# A nanobody against a Pseudomonas LprI family protein

An isoleucine on a helix, surrounded by lysines and glutamates, marked this site on the target, a lysozyme inhibitor LprI family protein from Pseudomonas.

Target sequence, possibly a single domain: MKKILFFAISFALLTQTAYSETGSNSNIDCSIQVDSQGIYECAKKKAKIADKILNEEYRNLKRRISSNYRGEPKLKEDTLKNLANSQNTWIKLRDSNCSLESIEIEKGTQAFETTNNNCIADESQKRTLYLKKLQPVLQ

Starting nanobody (VHH): QVQLQESGGGLVQAGGSLRLSCKASGITLSDYIMTWYRQAPGKERELVALIFIDGSTSTVDSVKGRFTISRDNVQNTVYLEMNNLKPEDTAVYYCNALDWNTFREYWGQGTQVTVSS

Backbone model:
Amino acid sequence: MKKILFFAISFALLTQTAYSETGSNSNIDCSIQVDSQGIYECAKKKAKIADKILNEEYRNLKRRISSNYRGEPKLKEDTLKNLANSQNTWIKLRDSNCSLESIEIEKGTQAFETTNNNCIADESQKRTLYLKKLQPVLQ
Amino acid sequence: QVQLQESGGGLVQAGGSLRLSCKASGITLSDYIMTWYRQAPGKERELVALIFIDGSTSTVDSVKGRFTISRDNVQNTVYLEMNNLKPEDTAVYYCNALDWNTFREYWGQGTQVTVSS
Repeated sequence: MKKILFFAISFALLTQTAYSETGSNSNIDCSIQVDSQGIYECAKKKAKIADKILNEEYRNLKRRISSNYRGEPKLKEDTLKNLANSQNTWIKLRDSNCSLESIEIEKGTQAFETTNNNCIADESQKRTLYLKKLQPVLQ
Repeated sequence: QVQLQESGGGLVQAGGSLRLSCKASGITLSDYIMTWYRQAPGKERELVALIFIDGSTSTVDSVKGRFTISRDNVQNTVYLEMNNLKPEDTAVYYCNALDWNTFREYWGQGTQVTVSS
């Protein structure tokens, strides 16, 4: 008799509704939150915003490289390839480091999400500033 | 004390154009990352376009080539020029100012844009 191991397919849709019941406030001022629910919602919001803005800065930098090296197609291609590799490697490092910072906190808790999201926001903010400083160097 | 006031929304036919304005008081817009967001009924608020402190801009792929963000530092106003409007652009459009160091945000009340087919 062959034993067939069926891995139960998890219900991907069940775990995300519990966090929306606190009356999320899109205008929340993250500089003044002191209770655990406000801190959690703020960390989540900061991580989303910081990641989106980082992605827009990355796209902006790619456009400037393409424009600045229009007459130098080999230099343009090499620069864009190095930038893409740098960014992809950095994203993996960010996620790994933020997982490390959260390692002693139980996954699936608000405390885990808060620690991880604050880390993502902080690291994404620093990376955005780094990419903006590259612009004068990459003339 | 800080106020962001959007204007320029309205009803427009598909293929038409609108220019949104966001006038600020109580802050200097050039010290902030200024962003236009939009929210269609039943959907999450989504980023549309932004302008960084250094004046560089970015737009999301769905509106690239159709929408342009700009800033007038003298008038303390940010604009969203919207061309070739489509019914899927129908939403409330919000102006946002973000302090990149503290993540403090200011929001406008929103302006309705409705694109009829």

Numbering runs sequentially along each chain, without an antibody scheme. All structures and binding changes here were computed, and none was observed experimentally.

That isoleucine, target I53, initially touched binder I33, F52 and W100. Each design was made from the best one so far, called the parent, and compared with it. Edits always refer to the binder.

## CDR2 and the helical face

The first design made F52W in CDR2, where phenylalanine lay against target I53, E56, E57 and K132. Predicted affinity improved greatly over the parent, and the edit was kept. The binder shifted, and its W52 met target I53, E57, T128 and K132, hydrogen-bonding to E57. Binder S58 and D61 also reached target R63, and binder L98 reached target I49. The indole probably suited this mixed patch by offering a broader nonpolar face and an NH donor that phenylalanine lacks.

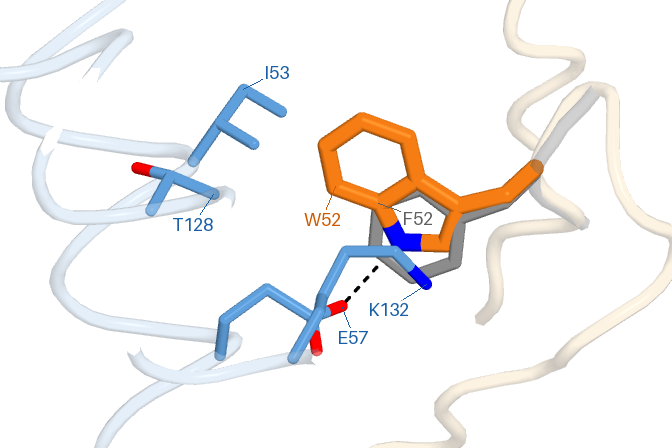
F52W, with the old binder laid onto the new pose, showing the old side chain in gray, the new in orange and target I53, E57, T128 and K132 in blue. Throughout, dashed lines are the polar contacts of just the one model drawn; the text counts only contacts that most of the models share.

In T59S/F103T, the backbone of binder T59 had hydrogen-bonded to target R63, while F103 in CDR3 had rested on target K46, I49, A50 and Q125. Modelled affinity decreased sharply, and the binder could not be placed reliably. Serine can make the same backbone bond, so losing the ring seemed the likelier cause.

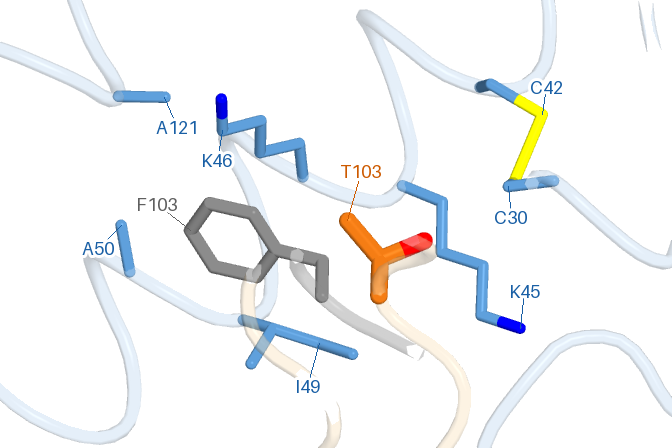
F103T among target K46, I49 and A50.

L29V/W52R/S58N changed binder L29, which had no stable contact, the new tryptophan, and S58, which touched target N60 and hydrogen-bonded to E56 and R63. The predicted grip was greatly loosened, leaving no dependable pose. Arginine may have covered target I53 poorly and brought positive charge near K132, though the edits were not separated.

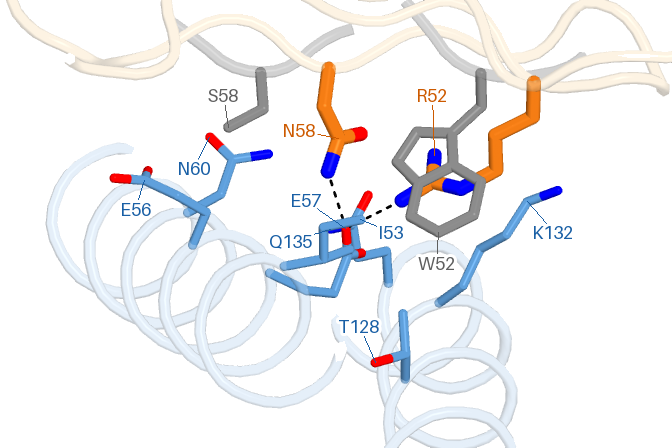
W52R and S58N with target I53, E56, E57, N60 and K132.

L50G/N101I replaced a leucine that grazed target I53, E56 and E57 and an asparagine with no lasting contact. Computed affinity was much diminished versus the parent, and the binding mode was uncertain. Such light contacts did not explain the loss, though glycine may have destabilized the strand leading into CDR2.

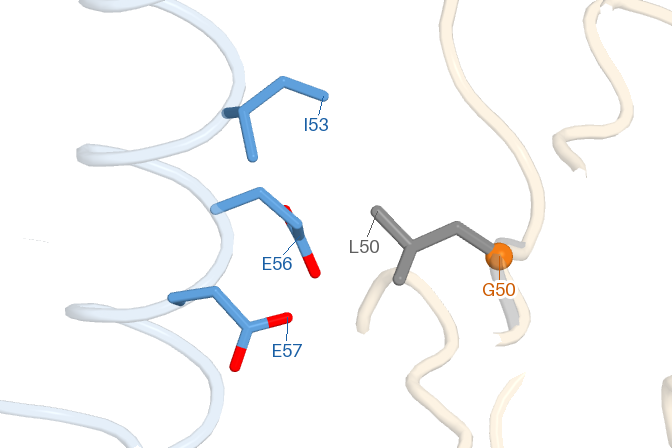
L50G, laid onto the parent's pose, near target I53, E56 and E57.

## CDR3 and the patch around target I49

I53S/F103Y changed the binder's own I53, which had no steady partner, and the ring lying on target K46, I49, A50 and Q125. Predicted affinity increased, and both edits were carried forward. Binder Y103 touched target C30, K46, I49 and A50, and the backbone of binder T57 gained a hydrogen bond to target N60. Tyrosine plausibly preserved aromatic packing while adding a polar tip, but removing a possibly exposed isoleucine could also have helped.

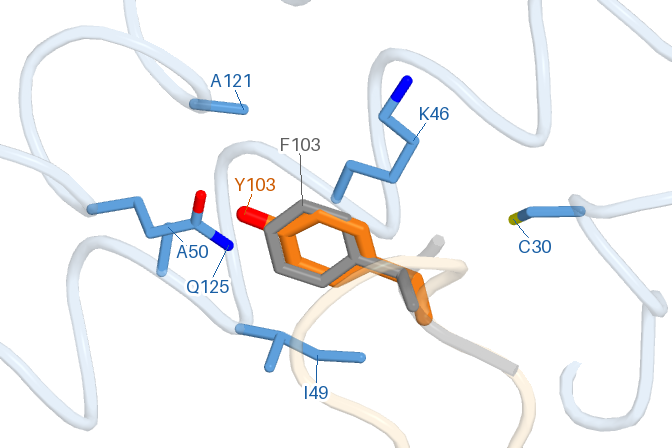
F103Y with target C30, K46, I49, A50 and Q125.

The binder was next altered by T59Y/Y103R, at a threonine that now only brushed target E56 and the tyrosine on the target I49 patch. Its modelled grip was severely weakened, and no trustworthy pose emerged. Arginine may have been repelled by target K45 and K46, or the bulkier residue at binder position 59 may have interfered.

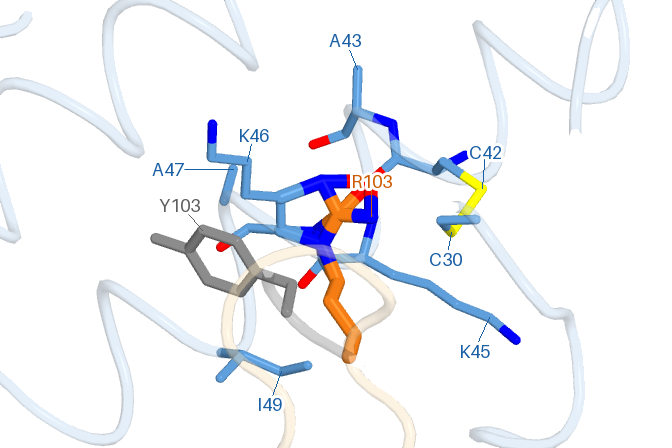
Y103R beside target C30, K45, K46 and I49.

S56T/T102K/Y103T edited that tyrosine again, along with binder S56, hydrogen-bonded to target K132, and binder T102, in light contact with target C30 and S31. Expected affinity fell far below the parent's, with no settled placement. As in T59S/F103T, threonine was probably too small to replace a ring.

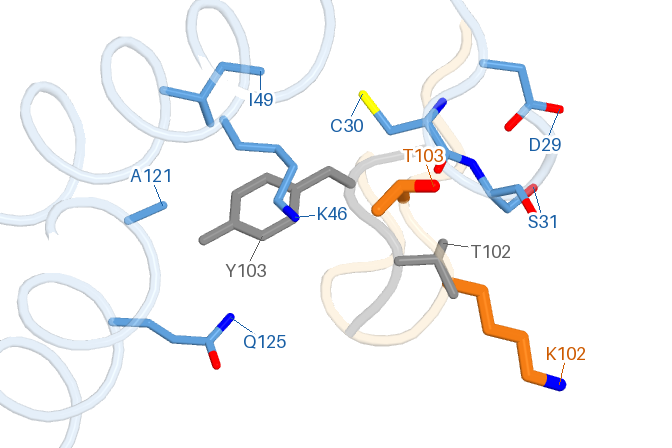
Y103T and T102K, laid onto the parent's pose, with target C30, S31, K46 and I49.

## The aromatic contacts of CDR2 and CDR3

W52D/W100H replaced the tryptophans that shared target I53 and T128. Binder W100 also touched target A50 and Q125, with a backbone hydrogen bond to the latter. Predicted affinity dropped steeply, and the complex was poorly defined. Both replacements offered less nonpolar surface, and aspartate probably faced repulsion from target E57.

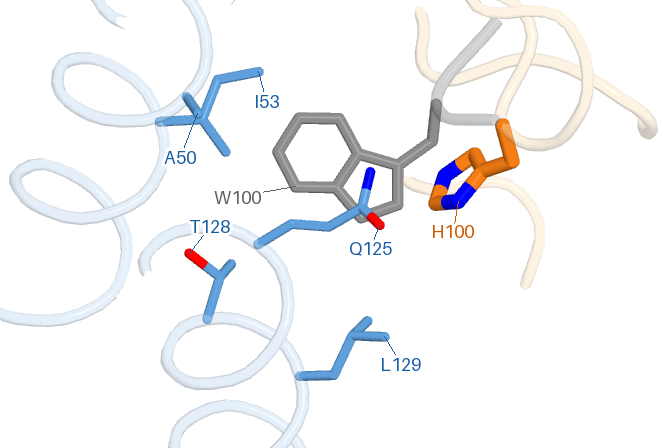
W100H, laid onto the parent's pose, among target A50, I53, Q125 and T128.

W52Q/Y103Q exchanged the rings over target I53 and I49 for glutamines. The computed grip was loosened drastically, and no clear pose remained. Glutamine is neutral and can hydrogen-bond, which suggested that at least one of these positions depended on broad, flat packing.

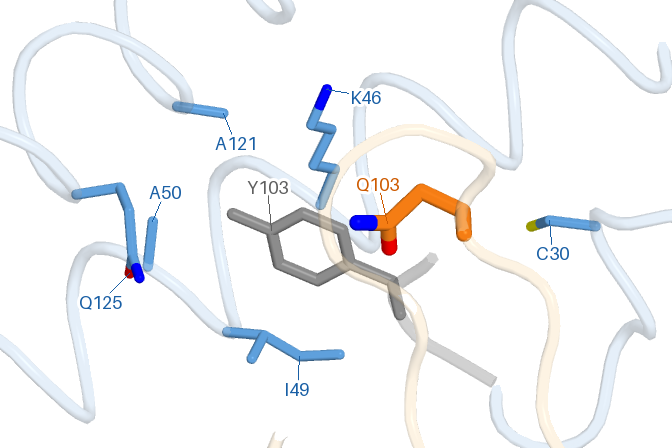
Y103Q with target C30, K46, I49 and A50.

## The acidic patch and the loop around target I28

In S58N/E105Q, binder S58 had hydrogen-bonded to target E56 and touched N60, while binder E105 had formed a salt bridge with target K45. Predicted affinity was diminished versus the parent. Binder N58 hydrogen-bonded to target E57 and N60, but binder T57 lost its bond to N60, and binder Q105 lay against target I49 with no salt bridge. The new contacts apparently did not repay those lost.

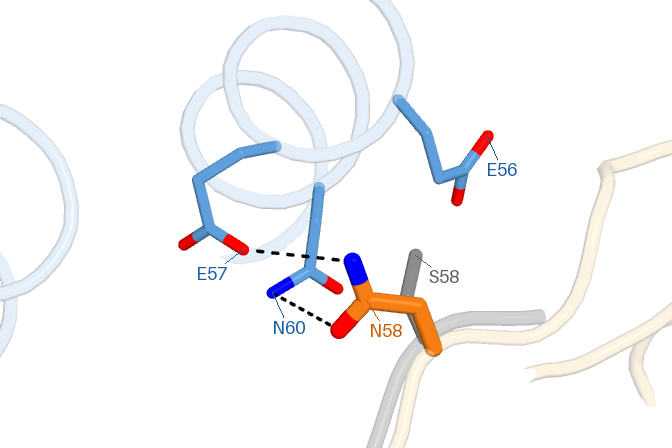
S58N with target E56, E57 and N60.

I33L/L50I/S58L changed the same serine, plus binder I33, which skimmed target I53, and binder L50, which skimmed target E56 and E57. Modelled affinity decreased greatly. Binder L33 had no stable contact, while I50 met target I53, and binder L58 lay on target E56 and E57. Binder W52 lost both its packing and its hydrogen bond with E57. Leucine may have crowded these carboxylates without offering them a donor.

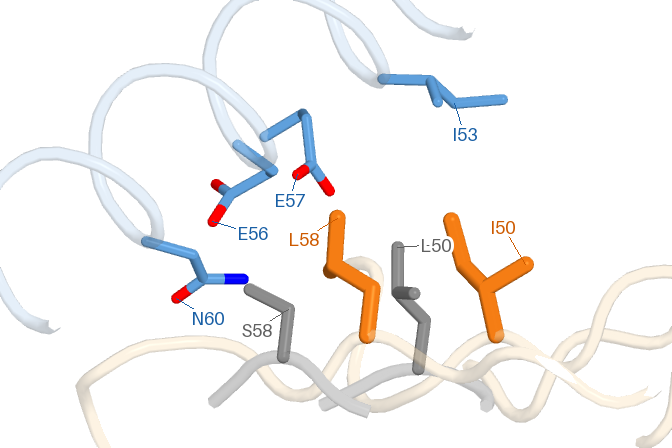
S58L and L50I beside target I53, E56, E57 and N60.

L98M/E105F altered the leucine against target I49 and the glutamate paired with target K45. The binder's predicted grip was loosened. Its M98 still touched target I49, and its F105 reached target I28, C30 and I49. However, the salt bridge vanished, binder Y103 left I49, and binder T57 lost its bond to target N60. The added ring may have competed with the tyrosine for the same surface.

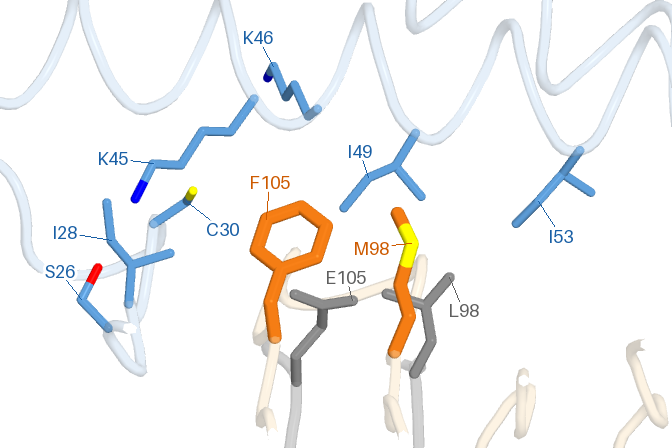
E105F and L98M with target I28, C30, K45 and I49.

S58N/T102N/E105L changed the serine bonded to target E56, the threonine grazing target C30 and S31, and the partner of target K45. Computed affinity improved over the parent, and all three edits were kept. Binder N58 hydrogen-bonded to target E56, E57 and N60, while binder N102 stayed peripheral. Binder L105 leaned on target I28, and backbone-to-backbone hydrogen bonds joined that pair and linked binder Y103 to target C30. Binder R45 also reached target N25, although binder W100 and Y103 left target A50.

Strand-like pairing of CDR3 with the target loop probably outweighed the lost salt bridge. S58N/E105Q had fared worse from the same parent, so the difference lay at binder position 102, 105 or both.

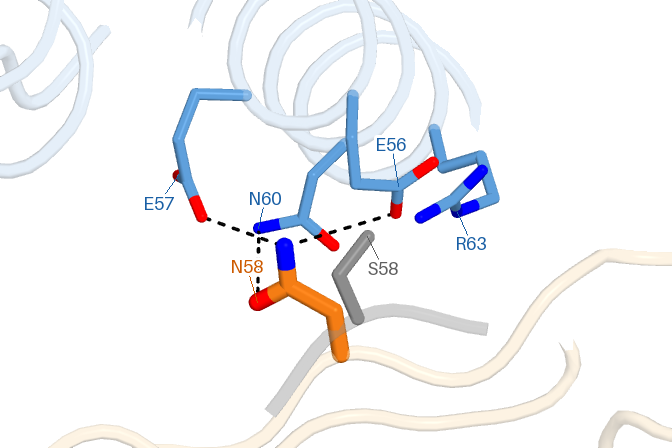
S58N among target E56, E57, N60 and R63.

## CDR3 packing and the rim at target K132

Y103H/Y106A replaced binder Y103, which touched target C30, K46 and I49 and hydrogen-bonded to Q125, and binder Y106, which rested on target N27. Predicted affinity decreased sharply, and the binder found no reliable position. Histidine's smaller, more polar ring may have filled the patch poorly, while alanine probably gave up the loop contact.

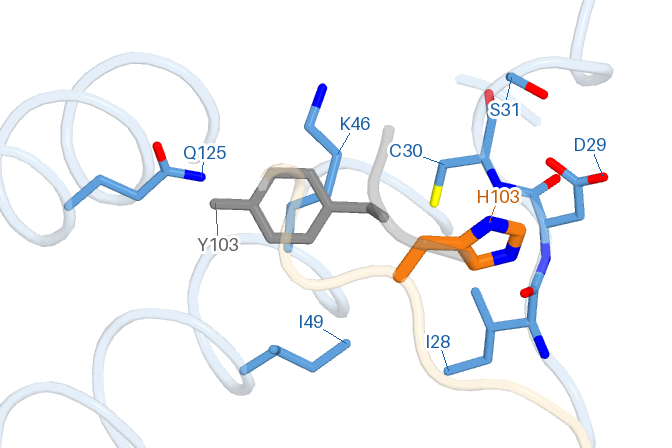
Y103H, laid onto the parent's pose, with target C30, K46, I49 and Q125.

D54Y/S56I/L98F altered binder D54 and S56, which held target K132 by a salt bridge and a hydrogen bond respectively, and binder L98, which lay on target I49 and I53. The modelled grip became far looser, with no convincing pose. Depriving the lysine of its polar partners was a plausible cause, as was crowding by phenylalanine.

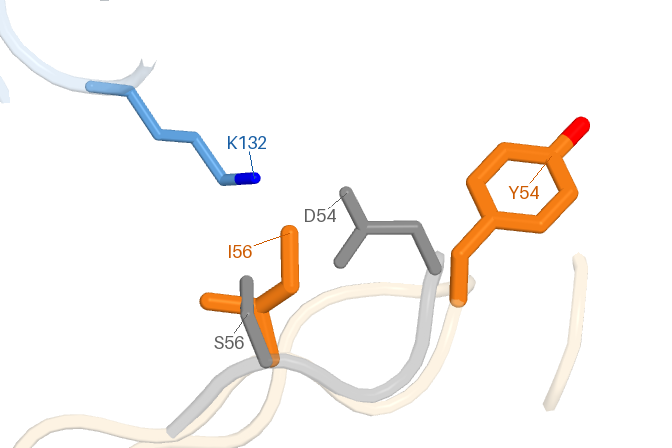
D54Y and S56I, laid onto the parent's pose, beside target K132.

L98V/W100L changed that same leucine and the tryptophan spanning target I53, Q125, T128 and L129. Expected affinity was greatly diminished versus the parent, and the arrangement of the complex was uncertain. The smaller side chains probably left the nonpolar centre of the site underfilled.

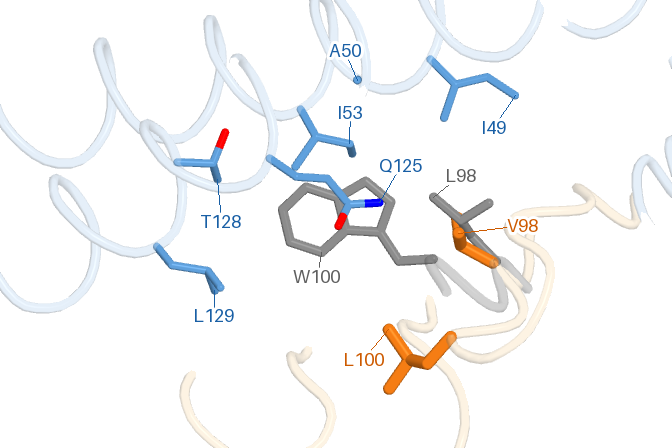
W100L and L98V, laid onto the parent's pose, with target I49, I53, Q125, T128 and L129.

## The whole interface

The best design overall carried F52W/I53S/S58N/T102N/F103Y/E105L. It was predicted to bind far better than the starting nanobody, with a confidently modelled interface.

Final sequence: QVQLQESGGGLVQAGGSLRLSCKASGITLSDYIMTWYRQAPGKERELVALIWSDGSTNTVDSVKGRFTISRDNVQNTVYLEMNNLKPEDTAVYYCNALDWNNYRLYWGQGTQVTVSS

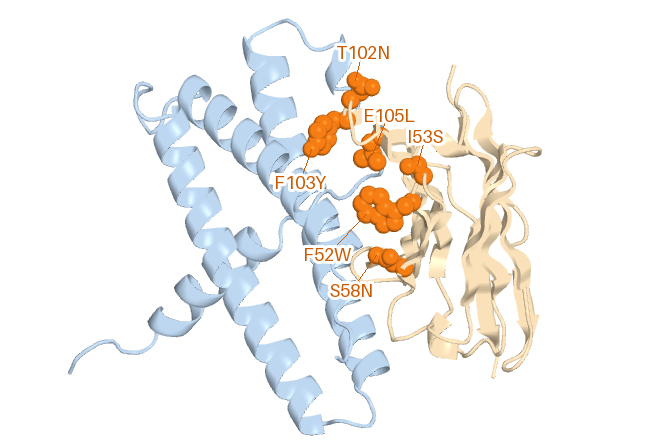
The final complex, with the target in pale blue, the binder in pale orange and side chains that differ from the start as orange spheres.

The predictions favored large aromatic side chains over the target's helical face: binder W52 and W100 around target I53, and binder Y103 by target I49, with binder L98 touching both isoleucines. Only F52W was tested alone, so the other preferences were inferred from combined edits.

Around that core, they favored polar partners for polar residues, with binder D54 and S56 at target K132 and binder N58 at target E56, E57 and N60. At the target loop, they favored backbone pairing with CDR3 and a leucine at binder position 105, which came together with N58 and N102.

The changes to avoid, by these predictions, were smaller or charged replacements for the rings at binder positions 52, 100 and 103, nonpolar residues at 54, 56 and 58, and a different size or shape at 98.